Scientist: A phenylalanine sits in a loop at this binding site, on an RGS domain-containing protein from a nematode, and a 65-residue minibinder lies against it.

The target sequence is: MWLMGCLCSALGRKYSGTVSPQRVVDEKKLDWDTVKKWSESFENLMGSRHGQKHFAEFLKSEFSDENILFWQACEELKREKNTEKMEEKARIIYEDFISILSPKEVSLDSKVRELVNNNMGRPSVDTFKEAQQQIYTLMARDSYPRFISSTMYREFIDSFGVKEELIL

The starting binder is: MLSPKSQRTIAKLRRLVEEHRDRHPEQAAEVERKIAALQRSGLTPAQQHEAKIEALGAAKRLVAR

Here is the predicted structure of the unmutated complex.
């Protein structure tokens, strides 16, 4: 299944899927073809540094950027090699995104919230694994279609000038 | 109209008010006032966001007791 099997398969046998951060392309220069790929799949958007940035700006304009910020914080947790710093990051993530009265609280099913609460007794890079996947799925289903249909995205696409249909 | 997430936040705040009203009636009343402000018609999205922040702040003060 996508959760465990895809992560393991996509990264090969010598890289664990449980601690593997998402591969993200940092485009040196944006062009029409690159930006257009963001509309083709959520994976293309989230696999692009500039894609994530523009998506986050859209969500911030809706006062709802907690999901992308949480997801990104979980990615940074996976990259932290120092155990003490990793545990501190996990506590900050919990305070900012999981605490019931946080302004940036993410919406989790009660079972997933319970898993996170239990994991906080002994934090690890996997502390938020199930929550991160649930939030990724929520963004793909809810926020991503709105972004692609937004005037913000459409105006950004249009800023690359004359569309390819005029090149015939 | 408030988003489904904001409506869930209000439900959580009302539960906290019920749990703490007998011991902290003034602070519970403050949370209720902030909920009412959040539910007012005619708010812009920015005003709804600010009202939500204020209601969450009042709730934090209520439960800190």
């Amino acid at each position: 299944m996508w959760l465990m099997g895809c992560l393991c398969s996509a990264l090969g046998r010598k890289y664990s899927g449980t601690v593997s951060p998402q591969r993200v392309v940092d485009e040196k220069k944006l062009d029409w073809d690159t930006v257009k790929k963001w509309s083709e799949s959520f994976e293309n958007l989230m696999g692009s540094r500039h894609g994530q940035k523009h998506f986050a700006e859209f969500l911030k304009s809706e006062f709802s950027d907690e999901n992308i910020l949480f997801w990104q914080a979980c990615e940074e947790l996976k990259r932290e090699k120092n155990t003490e710093k990793m545990e501190e990051k996990a506590r900050i993530i919990y305070e900012d995104f999981i605490s019931i009265l946080s302004p940036k609280e993410v919406s989790l099913d009660s079972k997933v919230r319970e898993l996170v609460n239990n994991n906080m007794g002994r934090p690890s890079v996997d502390t938020f694994k199930e929550a991160q996947q649930q939030i990724y799925t929520l963004m793909a289903r809810d926020s991503y279609p709105r972004f692609i249909s937004s005037t913000m995205y459409r105006e950004f696409i249009d800023s690359f000038g004359v569309k390819e249909e005029l090149i015939l | 109209m408030l988003s489904p997430k904001s409506q869930r936040t209000i439900a959580k705040l009302r539960r906290l008010v019920e749990e703490h009203r007998d011991r902290h009636p003034e602070q519970a009343a403050e949370v209720e006032r902030k909920i009412a402000a959040l539910q007012r018609s005619g708010l812009t999205p920015a005003q709804q966001h600010e009202a939500k922040i204020e209601a969450l702040g009042a709730a934090k003060r209520l439960v800190a007791r």

How do they fit together?

Colleague: All the structures here are computed, and each effect on binding is a judgment from the predicted interface, with nothing measured. The binder's third helix runs from that phenylalanine, the target's Phe63, to a second target loop carrying Leu101 and Pro103. The binder's first helix also reaches that loop, and forms salt bridges with the target's Glu66 and Glu105.

Scientist: What happens when the binder's Pro45 goes to Lys?

Colleague: That mutant comes out ahead in the prediction and becomes the running best. Position 45, early in the third helix, rests against the target's Phe63 before and after the swap. Lysine's long carbon chain can lie along an aromatic ring, but the contacts alone don't explain the gain.

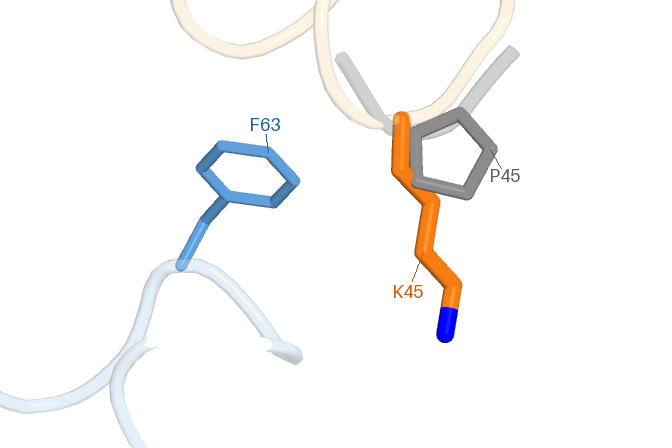
Pro45 to Lys beside the target's Phe63, with the old side chain in gray, the new one in orange and target residues in blue. Each close-up shows one of several predicted models, with close polar atoms joined by dashes; a bond that most other predictions lack is treated as absent in the text.

Scientist: With Lys45 in place, what about His24 to Asp?

Colleague: The prediction comes out about level, so His24 stays. It sits in a binder loop, and neither side chain makes lasting contact with the target, which probably explains why the added negative charge matters little.

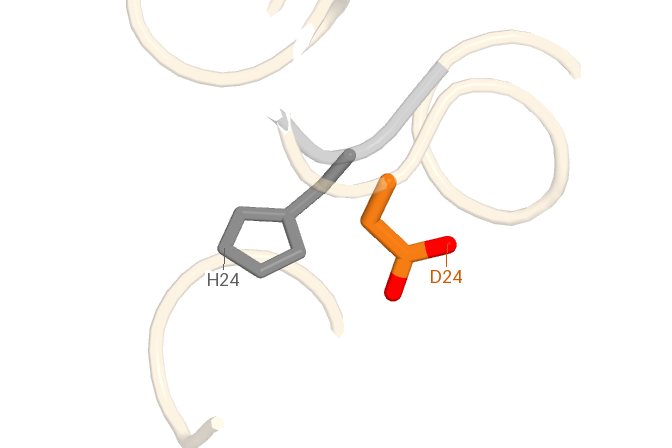
His24 to Asp, with no target residue near enough to draw.

Scientist: And Leu13 to Ala, in the first helix?

Colleague: It falls far behind in the prediction. Leu13 only grazes the target's Leu101, yet with alanine the binder has no reliable placement. The leucine may support the packing of the binder's own helices, which its slight target contact wouldn't reveal.

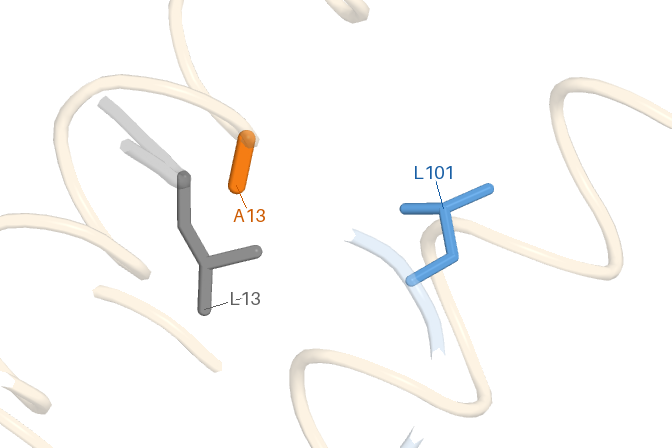
Leu13 to Ala near the target's Leu101.

Scientist: How does Lys5 to Thr fare?

Colleague: Far behind the running best in the prediction. From the first helix, Lys5 forms a salt bridge with the target's Glu66 and a hydrogen bond to the backbone of its Glu105. Short, uncharged threonine loses these and just brushes Glu66. The binder's Lys45 picks up a salt bridge with the target's Glu62, evidently without making up the loss.

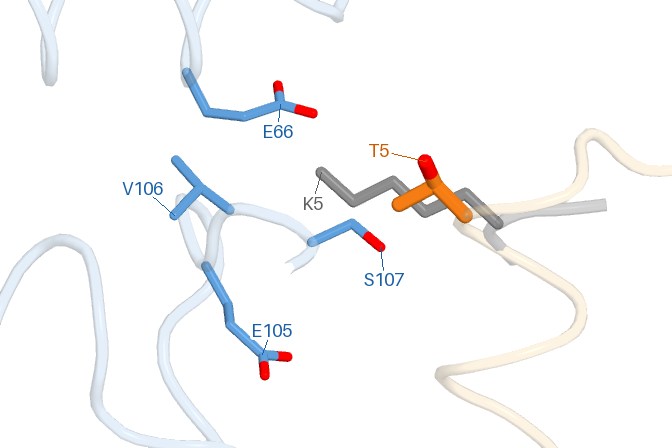
Lys5 to Thr with the target's Glu66, Glu105, Val106 and Ser107.

Scientist: What does Ala46 to Ile do?

Colleague: It puts the mutant behind in the prediction. Either side chain sits against the target's Phe63, so the extra bulk finds no new partner. A branched residue may fit less comfortably there, and isoleucine also favors a helix less than alanine does.

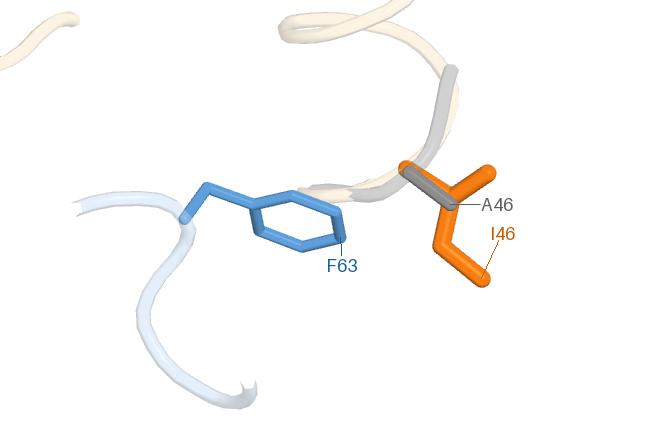
Ala46 to Ile beside the target's Phe63.

Scientist: Suppose Lys5 goes to Ala.

Colleague: That comes out behind in the prediction, though less severely than threonine. Alanine keeps no stable contact with the target, so the links to Glu66 and Glu105 disappear. Both swaps suggest a need for reach and positive charge, and alanine's greater liking for helices might soften its loss.

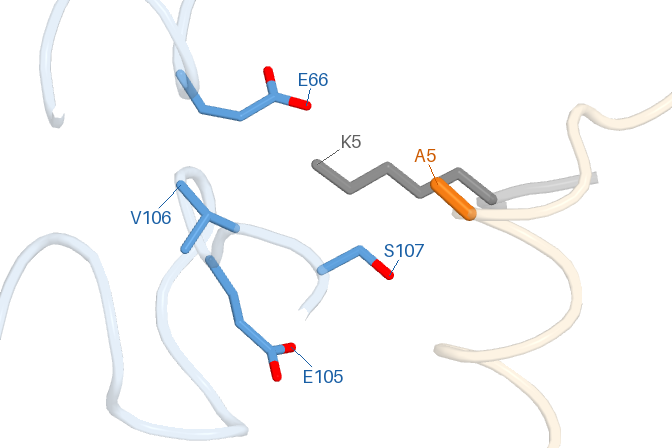
Lys5 to Ala with the target's Glu66, Glu105, Val106 and Ser107.

Scientist: How about Ala59 to Gln?

Colleague: The prediction leaves it far behind. Ala59, late in the third helix, nestles against the target's Leu101, whereas the glutamine mutant has no trustworthy docked arrangement. A longer, polar side chain probably lacks room beside that hydrophobic residue.

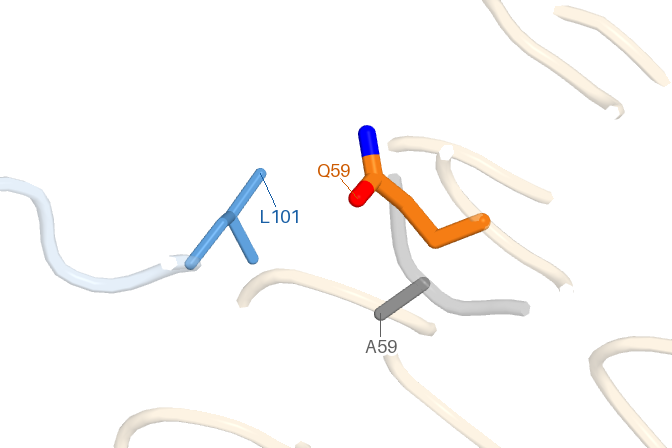
Ala59 to Gln near the target's Leu101.

Scientist: Where does Leu56 to Asp land?

Colleague: Far behind in the prediction. The binder's Leu56 lies against the target's Leu101 and Pro103, and with aspartate the complex becomes uncertain. The swap removes a hydrophobic side chain and offers a charge to a nonpolar patch, which is likely to be costly.

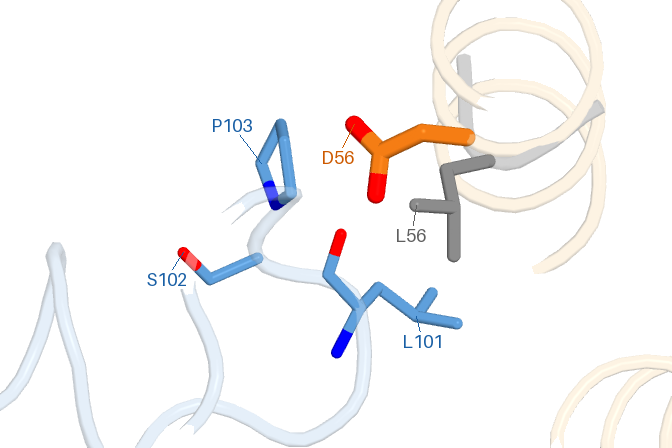
Leu56 to Asp, laid onto the earlier design's pose, with the target's Leu101, Ser102 and Pro103.

Scientist: What about Lys60 to Tyr?

Colleague: This mutant also comes out far behind in the prediction. Lys60 leans on the target's Leu101, presumably through its carbon chain, while tyrosine leaves no dependable pose to inspect. A rigid ring may not fit where a flexible chain does, though the lost charge could matter too.

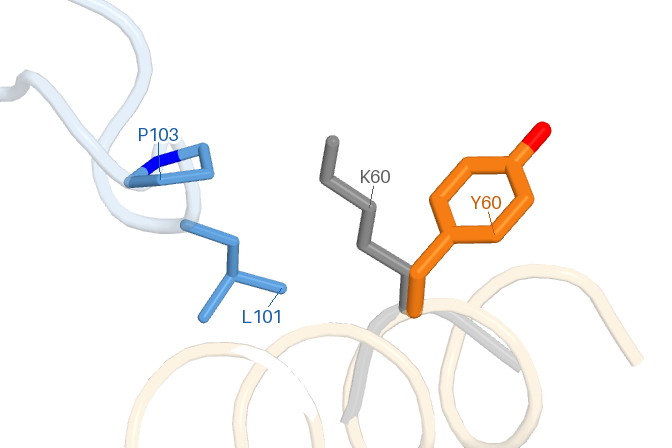
Lys60 to Tyr, laid onto the earlier design's pose, with the target's Leu101 and Pro103.

Scientist: And His49 to Pro?

Colleague: It drops far behind in the prediction. His49 sits against the target's Phe63, and the proline mutant can't be placed with confidence. Proline lacks the backbone hydrogen that a helix needs for its bonding, so it may distort the third helix as well as remove the histidine's contact.

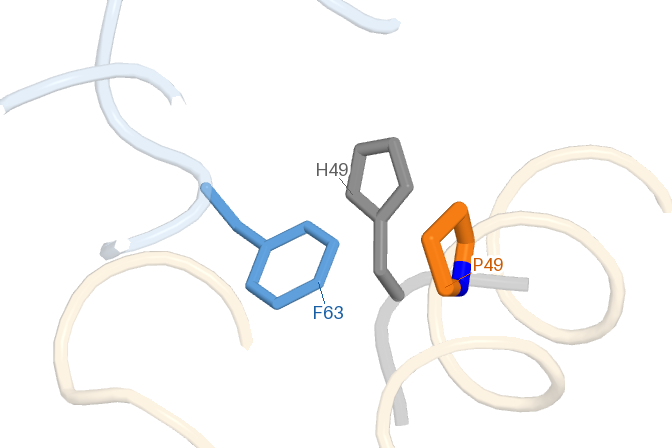
His49 to Pro near the target's Phe63.

Scientist: What comes of Lys45 to Val?

Colleague: Valine comes out behind in the prediction, so lysine stays. Where Lys45 lies against the target's Phe63, Val45 only skims that ring and nearby Glu62. Its short, branched shape seems less able to reach the ring.

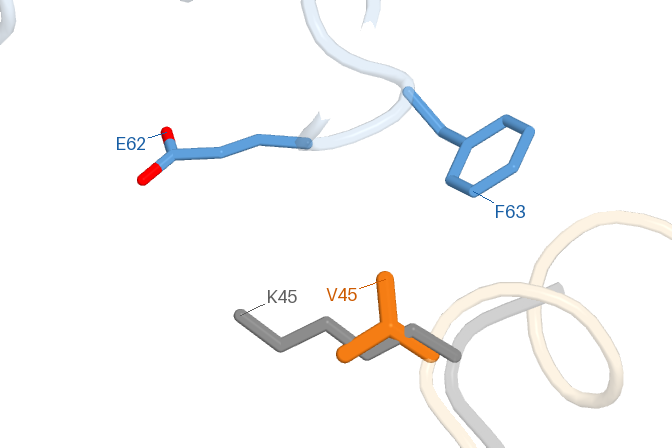
Lys45 to Val with the target's Glu62 and Phe63.

Scientist: How does Leu56 to Met turn out?

Colleague: It ends up far behind in the prediction. Leucine's fit against the target's Leu101 and Pro103 gives way to an uncertain pose. Methionine is hydrophobic too, so charge can't be the whole story at this position. Taken with aspartate, it suggests that leucine's particular branched shape matters.

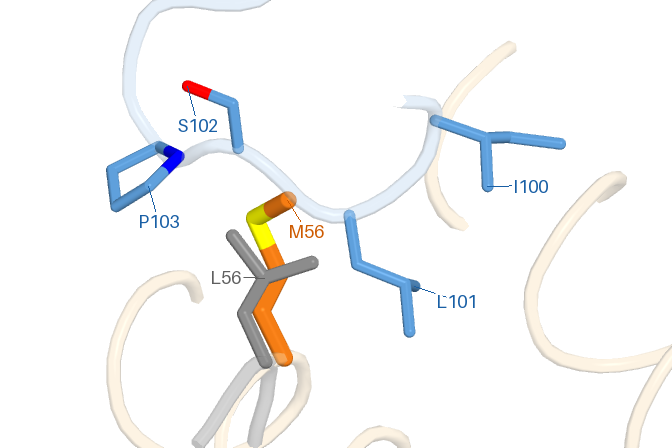
Leu56 to Met with the target's Ile100, Leu101, Ser102 and Pro103.

Scientist: What if Ala59 becomes His?

Colleague: Then the mutant is far behind in the prediction. As with glutamine, alanine's contact with the target's Leu101 is replaced by no convincing placement. Both replacements are larger and more polar, so crowding is a reasonable inference, although size and polarity can't be separated.

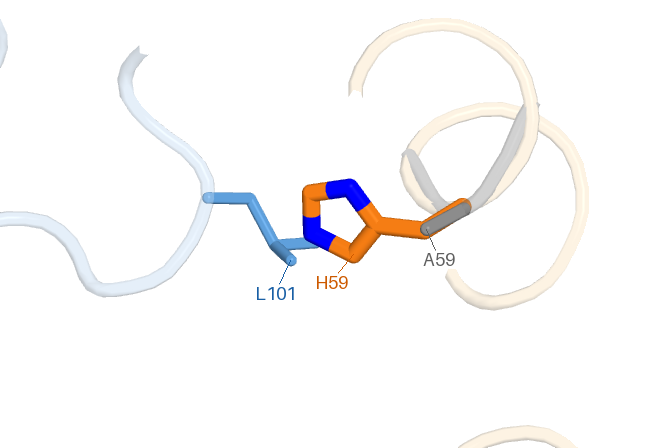
Ala59 to His, laid onto the earlier design's pose, with the target's Leu101.

Scientist: And His49 to Ser?

Colleague: Serine comes out far behind in the prediction, with no settled position on the target. It doesn't block helical hydrogen bonding as proline does, so this loss points toward the side chain itself. Serine may be too small to take over histidine's contact with the target's Phe63.

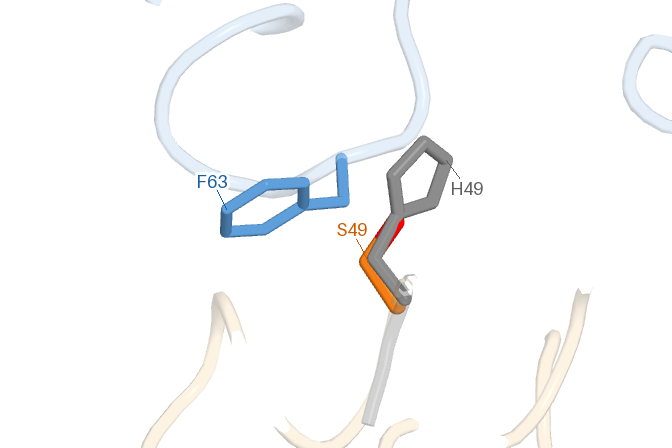
His49 to Ser near the target's Phe63.

Scientist: What is the effect of Lys52 to Arg?

Colleague: It moves ahead in the prediction, and the running best now carries Lys45 and Arg52. Lys52, in the third helix, has no persistent target contact, while arginine lightly touches the target's Phe63. The binder's Lys5 also shifts its hydrogen bond from the backbone of Glu105 to that of Phe63. The gain may reflect arginine's longer reach or this small rearrangement.

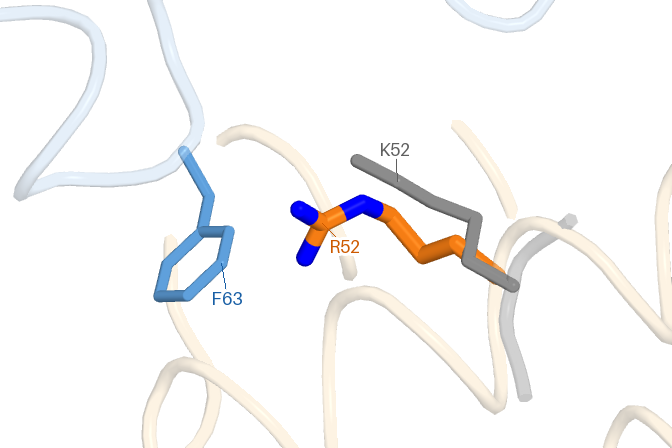
Lys52 to Arg near the target's Phe63.

Scientist: On that background, how does the binder's Val63 to Trp do?

Colleague: It comes out behind in the prediction. Val63, near the end of the third helix, hardly reaches the target's Leu101. Tryptophan does settle against it, but the binder's Leu16 loses its own contact with Leu101. The large ring appears to displace an existing contact in making a new one.

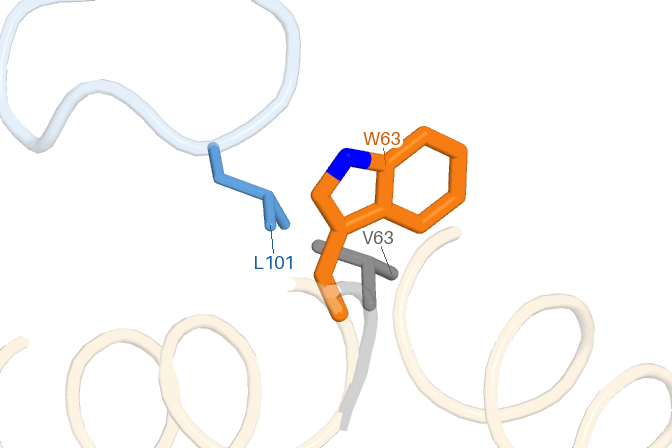
The binder's Val63 to Trp beside the target's Leu101.

Scientist: What about Lys45 to Leu?

Colleague: The prediction is roughly a tie, and Lys45 is kept. In the current running best it bridges to the target's Glu62 as well as lying on Phe63, and leucine retains only the ring contact. Meanwhile, the binder's Lys5 gains packing against Glu66 and a hydrogen bond to the Pro103 backbone, and Arg52 bonds to the Phe63 backbone. These may offset the lost salt bridge. Given valine's result, reach may matter more than charge here.

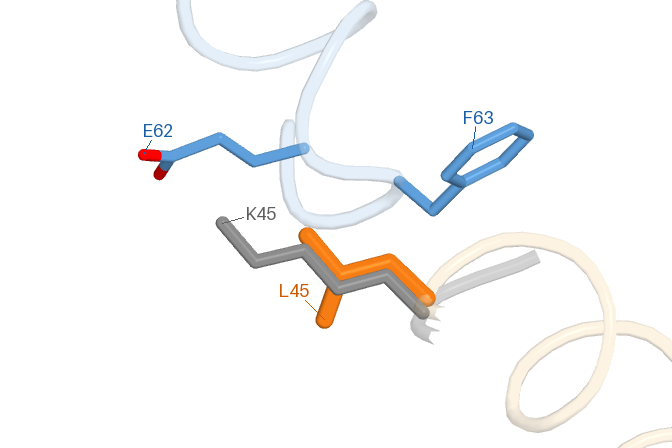
Lys45 to Leu with the target's Glu62 and Phe63.

Scientist: How does Lys5 to Arg compare?

Colleague: It trails the running best, coming out behind in the prediction. Arginine keeps the salt bridge with the target's Glu66 and also lies against that residue, but its backbone hydrogen bond goes to Pro103 instead of Phe63. Positive charge alone is apparently insufficient, and lysine's compact tip may suit this spot better.

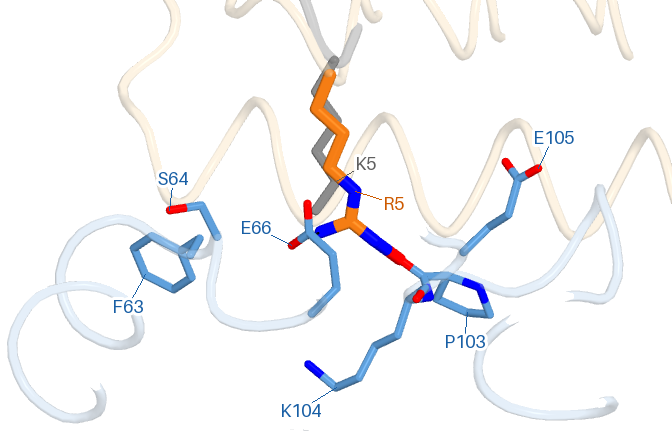
Lys5 to Arg with the target's Phe63, Ser64, Glu66, Pro103, Lys104 and Glu105.

Scientist: And His49 to Asn?

Colleague: Asparagine comes out ahead in the prediction and joins the running best. It remains against the target's Phe63, and the binder's Arg52 gains a hydrogen bond to the backbone of Pro103. Its flat amide may cover the ring as serine and proline cannot, while leaving Arg52 more room than histidine does.

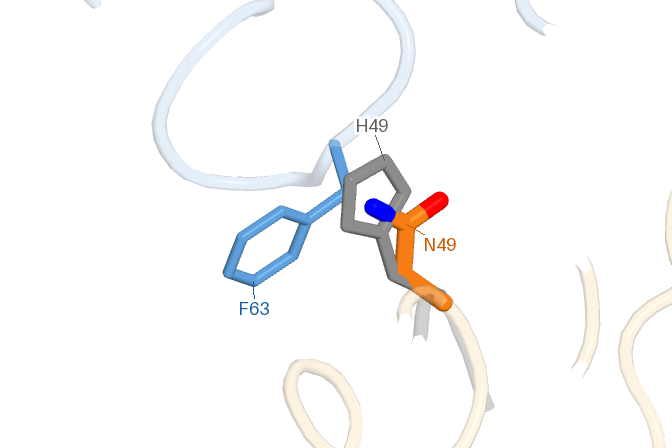
His49 to Asn beside the target's Phe63.

Scientist: Which design is best overall?

Colleague: The one combining Pro45 to Lys, Lys52 to Arg and His49 to Asn. It comes out far ahead of the start in the prediction, with a confidently modelled interface.

Its sequence is: MLSPKSQRTIAKLRRLVEEHRDRHPEQAAEVERKIAALQRSGLTKAQQNEARIEALGAAKRLVAR

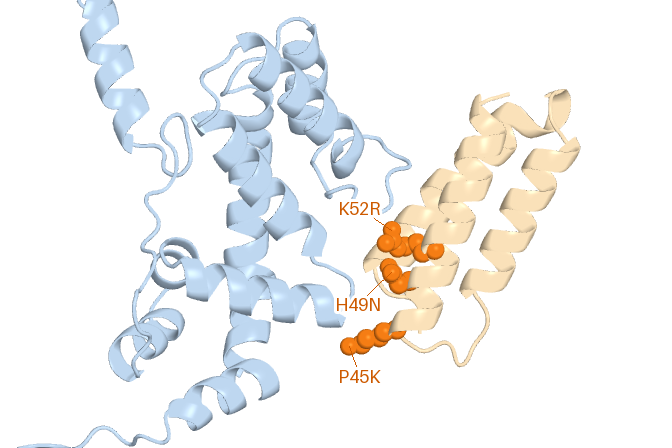
The final complex, with the target in pale blue, the binder in pale orange and side chains that differ from the start as orange spheres.

Scientist: So what does this target want from a binder?

Colleague: The predictions favor close fits around its Phe63 and Leu101. Against Phe63, they favor a long side chain at binder position 45, lysine or leucine, with small Ala46 and the amide of Asn49. Around Leu101, they favor Leu56, which also meets Pro103, together with small Ala59 and flexible Lys60. Leu16 adds to that patch, and Leu13 seems needed in support.

For polar contacts, they favor Lys5 pairing with the target's Glu66, and Arg52 reaching the Pro103 backbone. Lys12 also pairs with the target's Glu105 and bonds to the Ile100 backbone, though no swap tests it.

The predictions argue against added bulk at binder positions 46, 59, 60 and 63, alanine at 13, valine at 45, and proline or serine at 49. Even the conservative swaps Leu56 to Met and Lys5 to Arg lose ground, so they favor the right side-chain shape as well as the right chemistry.